The target is a lactococcin 972 family bacteriocin from Lactobacillales, or possibly one domain of it. Its binding site consists mostly of β-strands, rich in tyrosine and tryptophan, and the loops beside them.

Target sequence: MDDSGKVIGTTDPSLITDAPLESRGSVHIHRGHWTYGTHSWPVMPIGQKRAWSNFNHYDKFHYATAVVGGRRYTAYADRNMYAYATVVGDSKHTGLAYYGWW

Starting minibinder, 69 residues: MPQQPGAVILDAGRKDGSDDDDVRRVNREFLDAIRAGRPPPSTEPLSPEEQARNAAENARQAAEEDEDD

Modelled complex:
Amino acid sequence: MDDSGKVIGTTDPSLITDAPLESRGSVHIHRGHWTYGTHSWPVMPIGQKRAWSNFNHYDKFHYATAVVGGRRYTAYADRNMYAYATVVGDSKHTGLAYYGWW
Amino acid sequence: MPQQPGAVILDAGRKDGSDDDDVRRVNREFLDAIRAGRPPPSTEPLSPEEQARNAAENARQAAEEDEDD
């Protein structure tokens, strides 16, 4: 269920705290486990956002992808191992997380 | 989730208005790659050492997130 989403990537002074607003999740899918999230922190002169995607498929070779704006990174792993993907970019951009297998 | 695999979960970042161009483009590139049977390409060049270091750090995070379930 939606937790009232938080604003990220603004010049709002409340984003200067050590515990910036973030979204994350942990999902158990059929034969796999996916965790993901974003974490933003306001620093001068440009706020930063980290997006991460970690995925383990118990039976197949698989991947996880993290995106912030135009920055994208895809990691791969064999079955029963987590693929870990992380990118950092400008906090004004959308964060995305993906997973998948063949 | 509306699709499998390659489901997209987006949080918080969609609220800053960057969804207009970059999100649509990145999502389309992602779907095109999946449709072609390829993993999405990376735009961040990382050395093998940096990848291993990041993977080790993320492994600890993933284990902690799983324990909080």

The binder pairs a short strand with the target's backbone at Y99 and rests its first helix against target Y63, L96 and Y98. A proline-rich loop then follows target R71 to T74, and a second helix crosses target Y84, N54 and W52. All structures and outcomes here are computed, not measured. Each candidate is built on the current lead, initially the starting design, and replaces it only by ranking higher.

Does S42H raise, lower or preserve predicted binding? It lowers it. In the proline-rich loop, binder S42 lies against target Y73 and hydrogen-bonds to the backbone of T74. With histidine, the model cannot place the binder reliably, so there are no new contacts to inspect. A ring is probably too large for a spot so near the target's backbone.

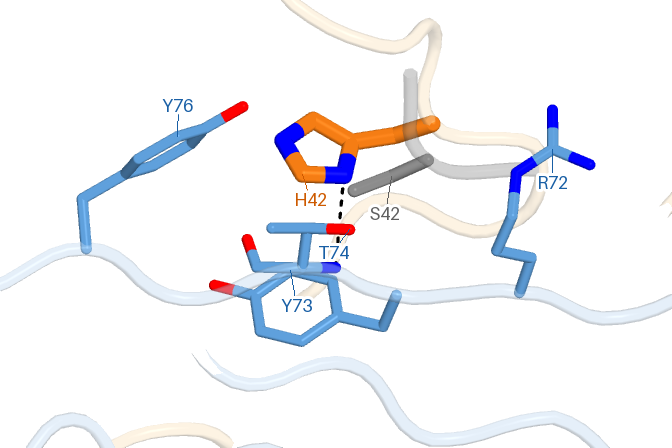
S42H beside target R72, Y73, T74 and Y76, with the old side chain gray, the new one orange and target residues blue. These views use one predicted model apiece and draw its polar contacts as dashes; only those that persist from model to model count as bonds in the text.

Judge D22E+A55L: does predicted binding drop? Yes, it drops. Binder D22, in the first helix, only grazes target H93, while A55, in the second, sits against target Y84. The candidate has no dependable bound arrangement. Leucine may crowd the tyrosine, but this comparison cannot separate the two substitutions.

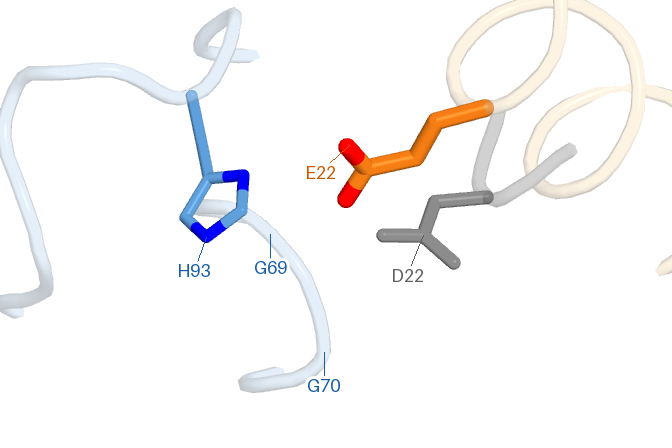
D22E near target G69, G70 and H93.

Should we prioritize N58Q when choosing binders to make? No, predicted binding falls. From the second helix, binder N58 hydrogen-bonds to target R50, N54 and T86 and touches Y84. Glutamine offers the same amide one carbon farther out, yet the binder's placement becomes uncertain. This polar network seems to need a particular reach.

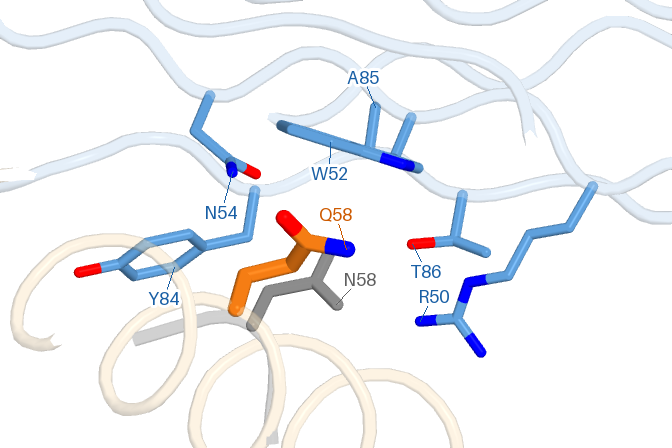
N58Q laid onto the earlier design's pose, among target R50, N54, Y84 and T86.

Is the A62Q candidate a poorer binder than the current lead? No, it is predicted to be a better one. Binder A62, in the second helix, scarcely reaches target T35 and N54. Glutamine lies against target T35 and Y82 and hydrogen-bonds to T35, apparently filling space that alanine leaves empty. A62Q is carried forward.

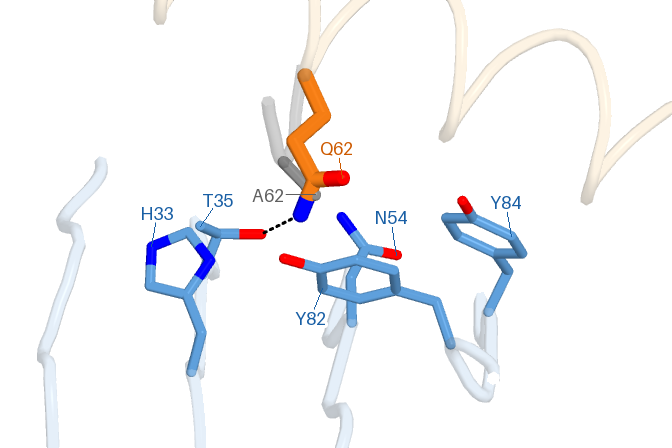
A62Q with target T35, N54 and Y82.

Imagine a binder differing from the current lead only by Q62L: how would its affinity compare? It is predicted to be comparable. Leucine gives up the hydrogen bond but still covers target T35 and Y82, which suggests that filling the space matters more than polarity. The lead keeps glutamine.

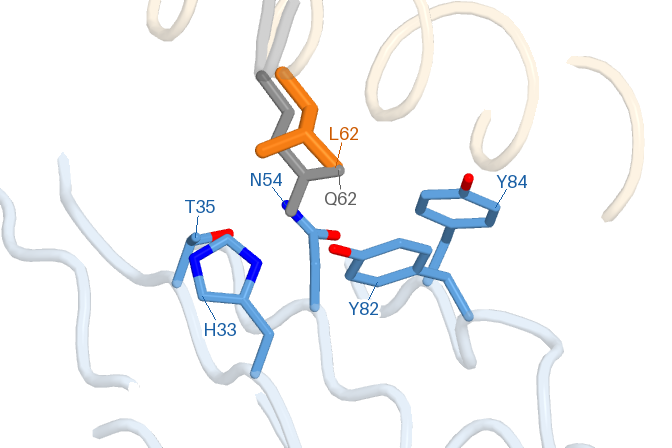
Q62L with target H33, T35 and Y82.

Does P2R strengthen, weaken or preserve modelled binding? It preserves it. Near the binder's N-terminus, proline and arginine alike merely brush target W101 and W102, so the added charge appears to find no useful partner.

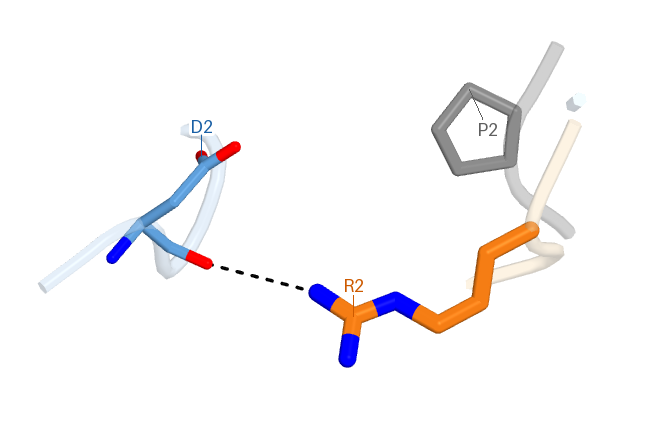
P2R shown with target D2.

Consider N58S: does computed binding drop? Yes, it does. In the current lead, binder N58 hydrogen-bonds to target R50, N54 and the backbone of A85. Serine bonds to target N54 and T86 and still touches Y84, but the bonds to R50 and A85 go. With both a longer and a shorter side chain faring worse, asparagine looks well matched to this site.

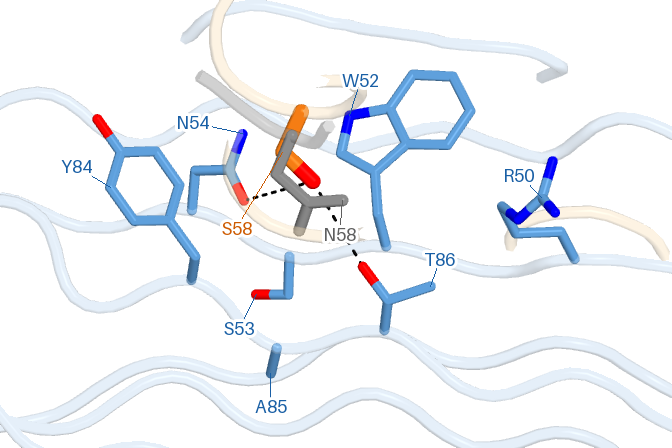
N58S among target R50, N54, Y84, A85 and T86.

Should L46M get priority? There is no particular reason, as predicted binding is unchanged. In the loop before the binder's second helix, either side chain rests on target Y73. One medium-sized hydrophobic residue seems to cover the ring as well as the other.

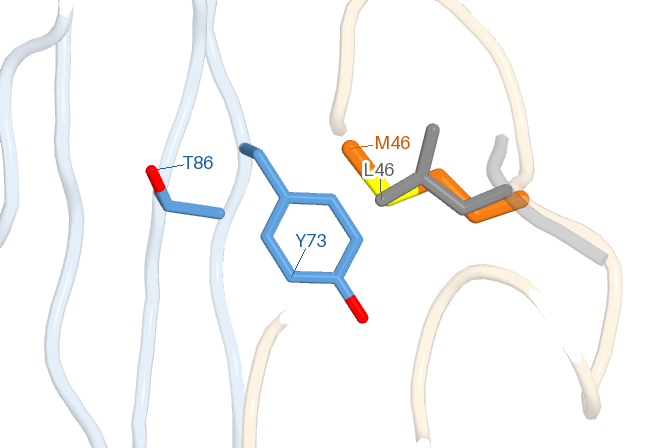
L46M beside target Y73 and T86.

Is G37Y+P41D a poorer binder than the current lead? Yes, it is predicted to be poorer. Binder G37 hardly touches target W102, whereas tyrosine meets F61, Y76 and W102. Farther along the binder's loop, P41 has a backbone hydrogen bond to target R72, but aspartate holds no lasting contact, and the binder shifts. Losing glycine's flexibility or proline's rigidity could distort the loop, and either might outweigh the new aromatic contacts.

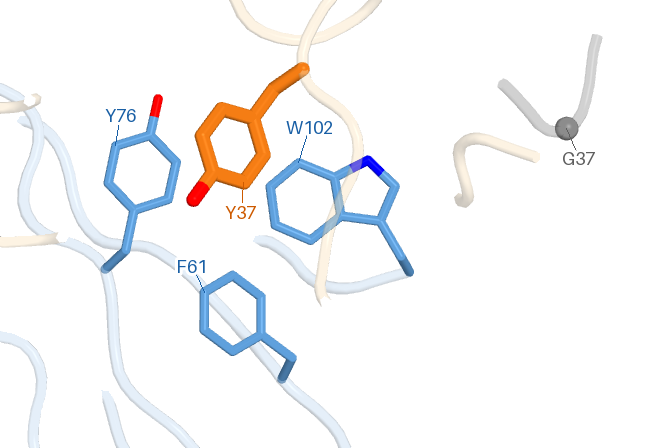
G37Y near target F61, Y76 and W102, with the old binder laid onto the new pose.

Suppose the only changes are I9L+E65Y: how would affinity compare? It is expected to be roughly unchanged. In the binder's strand, leucine turns a glancing contact with target L96 into a closer one. In the second helix, tyrosine trades a salt bridge with target R24 for packing against R24 and W52. The pose shifts, and the two substitutions could be neutral or could cancel.

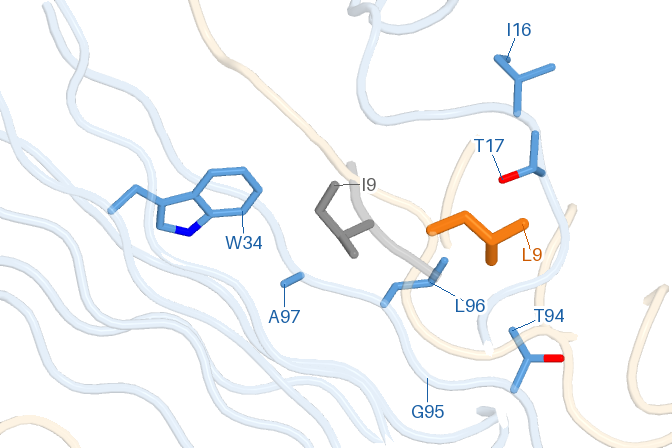
I9L among target I16, T17, G95 and L96.

Does Q51T raise predicted binding, lower it or leave it alone? It leaves it about the same. Binder Q51, early in the second helix, leans on target Y73 and hydrogen-bonds to it, while the shorter threonine barely gets there. That interaction seems dispensable, perhaps because binder S42 and L46 also cover the ring.

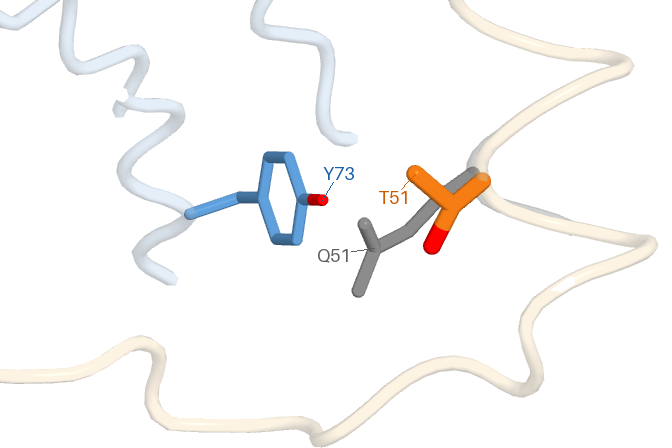
Q51T next to target Y73.

Judge A7E+D11P: does modelled binding fall? No, it holds steady. Binder A7, in the strand, makes only faint contacts, while glutamate reaches target T10. In the following loop, proline exchanges the aspartate's hydrogen bond to target T38 for nonpolar contact with V7 and L96. The binder moves, and its G6 loses backbone pairing with target Y99, so gains may be offsetting losses.

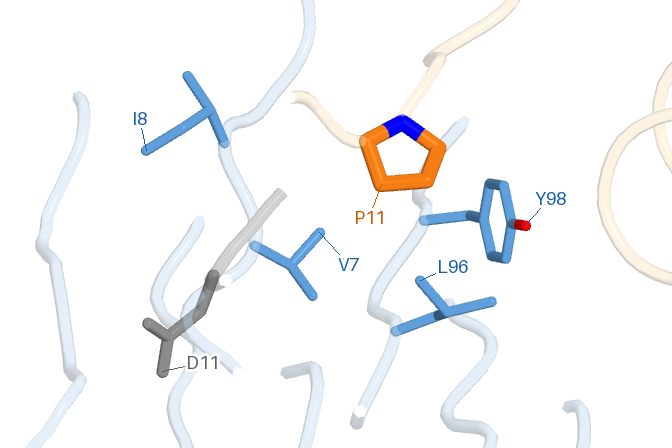
D11P near target V7, I8, L96 and Y98, with the old binder laid onto the new pose.

Is R14D+Q61Y worth making first? Not especially, since predicted binding stays level. Binder R14, in a loop, only skims target K92, whereas aspartate lies against it and pairs with its backbone. In the second helix, tyrosine loses the glutamine's hydrogen bond to target R50 but spreads over H39, R50 and W52. The contacts do not explain why these additions bring no benefit.

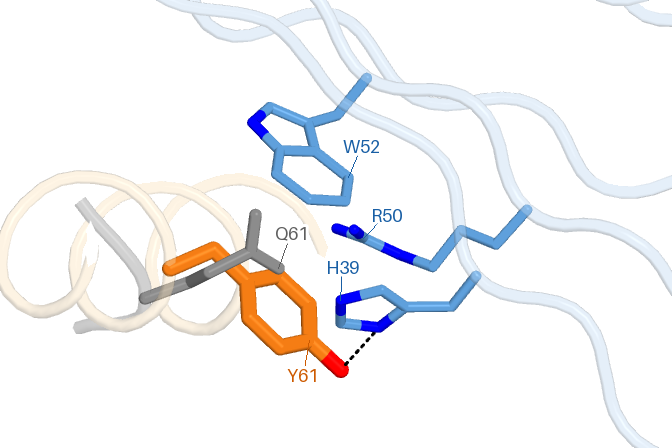
Q61Y against target H39, R50 and W52.

Is the P2I candidate a poorer binder? No, it is computed to be equivalent. Isoleucine just grazes target W101, much as proline grazes W101 and W102. Neither charge nor a branched hydrophobic group helps here, suggesting that this end of the binder is peripheral.

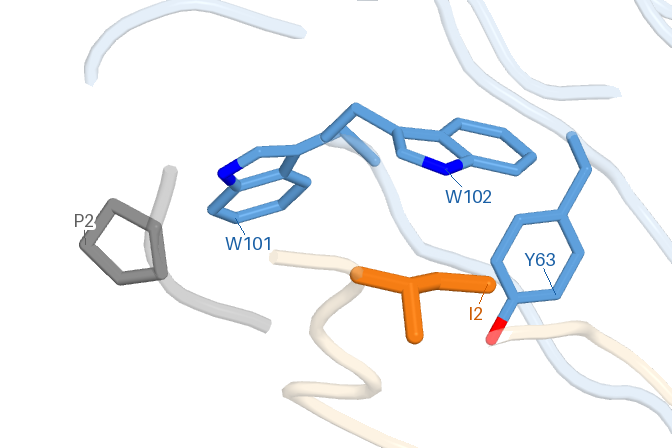
P2I with target Y63, W101 and W102, the old binder laid onto the new pose.

Picture the current lead with I9R alone: how would its affinity compare? It is predicted to be higher. Binder I9 makes only marginal contact with target V7, G95 and L96. Arginine extends along target T17, L21, T94 and L96 and hydrogen-bonds to the backbones of T17 and A19, while its own backbone pairs with target E22. A long chain with a polar tip plausibly reaches what isoleucine and leucine cannot. I9R joins A62Q in the lead.

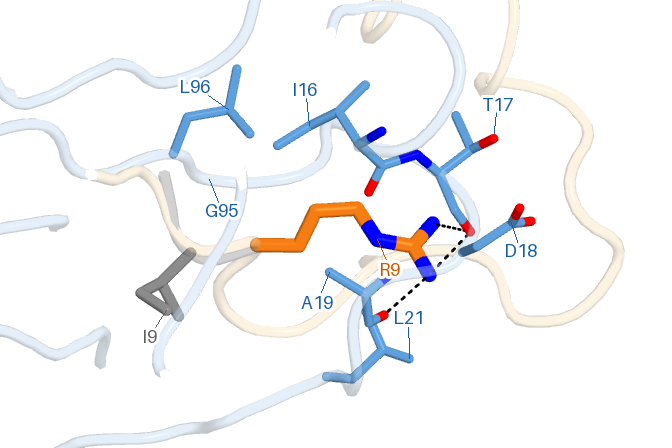
I9R among target T17, A19, L21 and L96.

Does D22E+D69Q raise, lower or preserve computed binding? It raises it. Neither binder aspartate has a stable target contact. The longer E22 hydrogen-bonds to target H93, while the terminal Q69 stays unengaged in this model. That bond is a plausible cause, though neither substitution is tested alone, and the result makes A55L the likelier culprit in D22E+A55L. Both D22E and D69Q are carried forward.

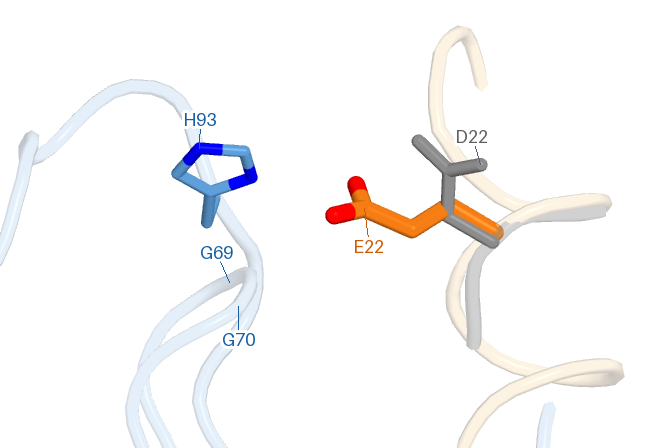
D22E alongside target G69, G70 and H93.

Take Q61A: does predicted binding drop? No, it holds. Alanine cannot make the glutamine's hydrogen bond to target R50, but it still touches W52, and binder D66 gains a bond to target S26. This helix position appears to tolerate a small side chain. The lead retains Q61.

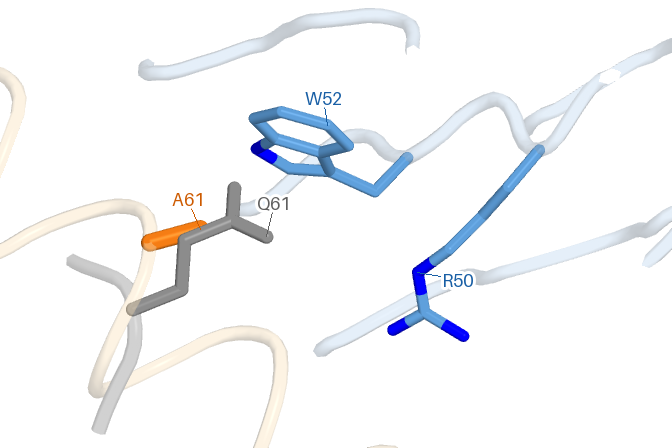
Q61A beside target R50 and W52.

Should we prioritize E65A? Yes, predicted binding rises. Binder E65 forms a salt bridge with target R24, and alanine keeps only the packing. Elsewhere, binder L10 gains contact with target A51, and binder P40 and N58 gain backbone hydrogen bonds to target T74 and N54, while some other contacts lapse. The local change does not explain the gain, though thinning a crowded acidic stretch may ease repulsion within the helix. E65A enters the lead.

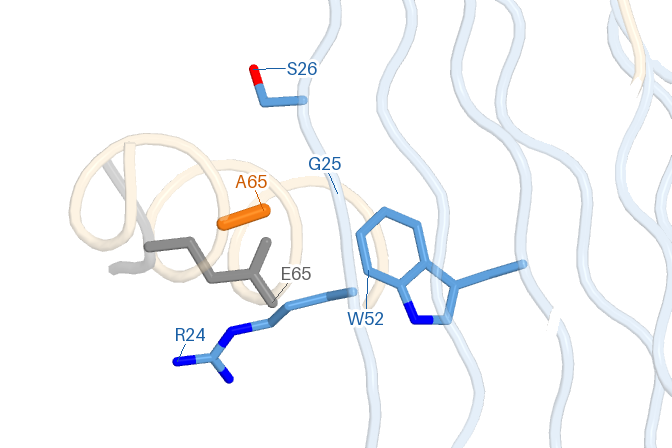
E65A near target R24, G25, S26 and W52, with the old binder laid onto the new pose.

Is L10I+R24I a poorer binder than the current lead? Yes, the prediction is poorer. Just past the strand, binder L10 nestles among target Y36 to T38, A51 and G95 to A97. Isoleucine keeps most of this but loses target A51 and a backbone hydrogen bond to S23. Binder position 24, in the first helix, has no persistent target contact with either residue. Branching nearer the backbone may fit the pocket less well, but an indirect effect of R24I remains possible.

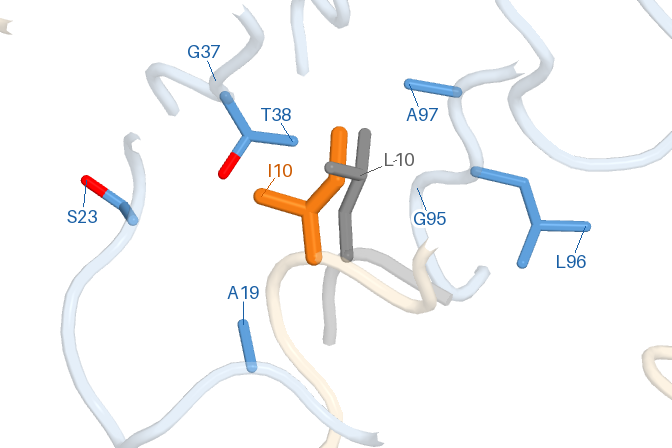
L10I among target S23, G37, T38, G95, L96 and A97.

The best design overall carries I9R+D22E+A62Q+E65A+D69Q. It ranks far above the start, and its interface is predicted with confidence.

Final sequence: MPQQPGAVRLDAGRKDGSDDDEVRRVNREFLDAIRAGRPPPSTEPLSPEEQARNAAENARQQAEADEDQ

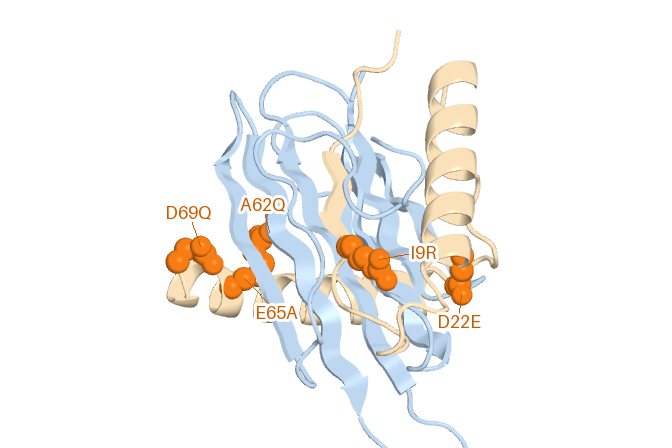
The final complex, with the target pale blue, the binder pale orange and side chains that differ from the start as orange spheres.

What, then, does this target want? The predictions favor a binder that pairs with its backbone, through binder G6, V8, L10 and T43, and covers its aromatic rings, through residues such as F30, I34, P39 and L46. Several of these are never varied, so their roles rest on the modelled structure alone.

Among the binder positions tested, the predictions favor asparagine at 58 for the polar cluster around target N54, and glutamine or leucine at 62 to reach target T35 and Y82. They favor arginine at binder position 9, which in the final model lies along target I16, T94 and L96 without its earlier hydrogen bonds. They prefer a small serine to histidine at 42, and alanine to glutamate at 65, where neighboring binder E64 and D68 supply the salt bridges to target R24. Leucine at 10, glutamate at 22 and alanine at 55 also look preferable, though that evidence comes from paired substitutions.

The predictions argue against resizing binder residue 58, adding bulk at 42 or probably 55, and replacing the loop's G37 and P41 together. The changes tried at binder positions 2, 46, 51 and 61 make little difference. On this surface, a side chain's reach and fit appear to be a better guide than the mere presence of another hydrogen bond or salt bridge.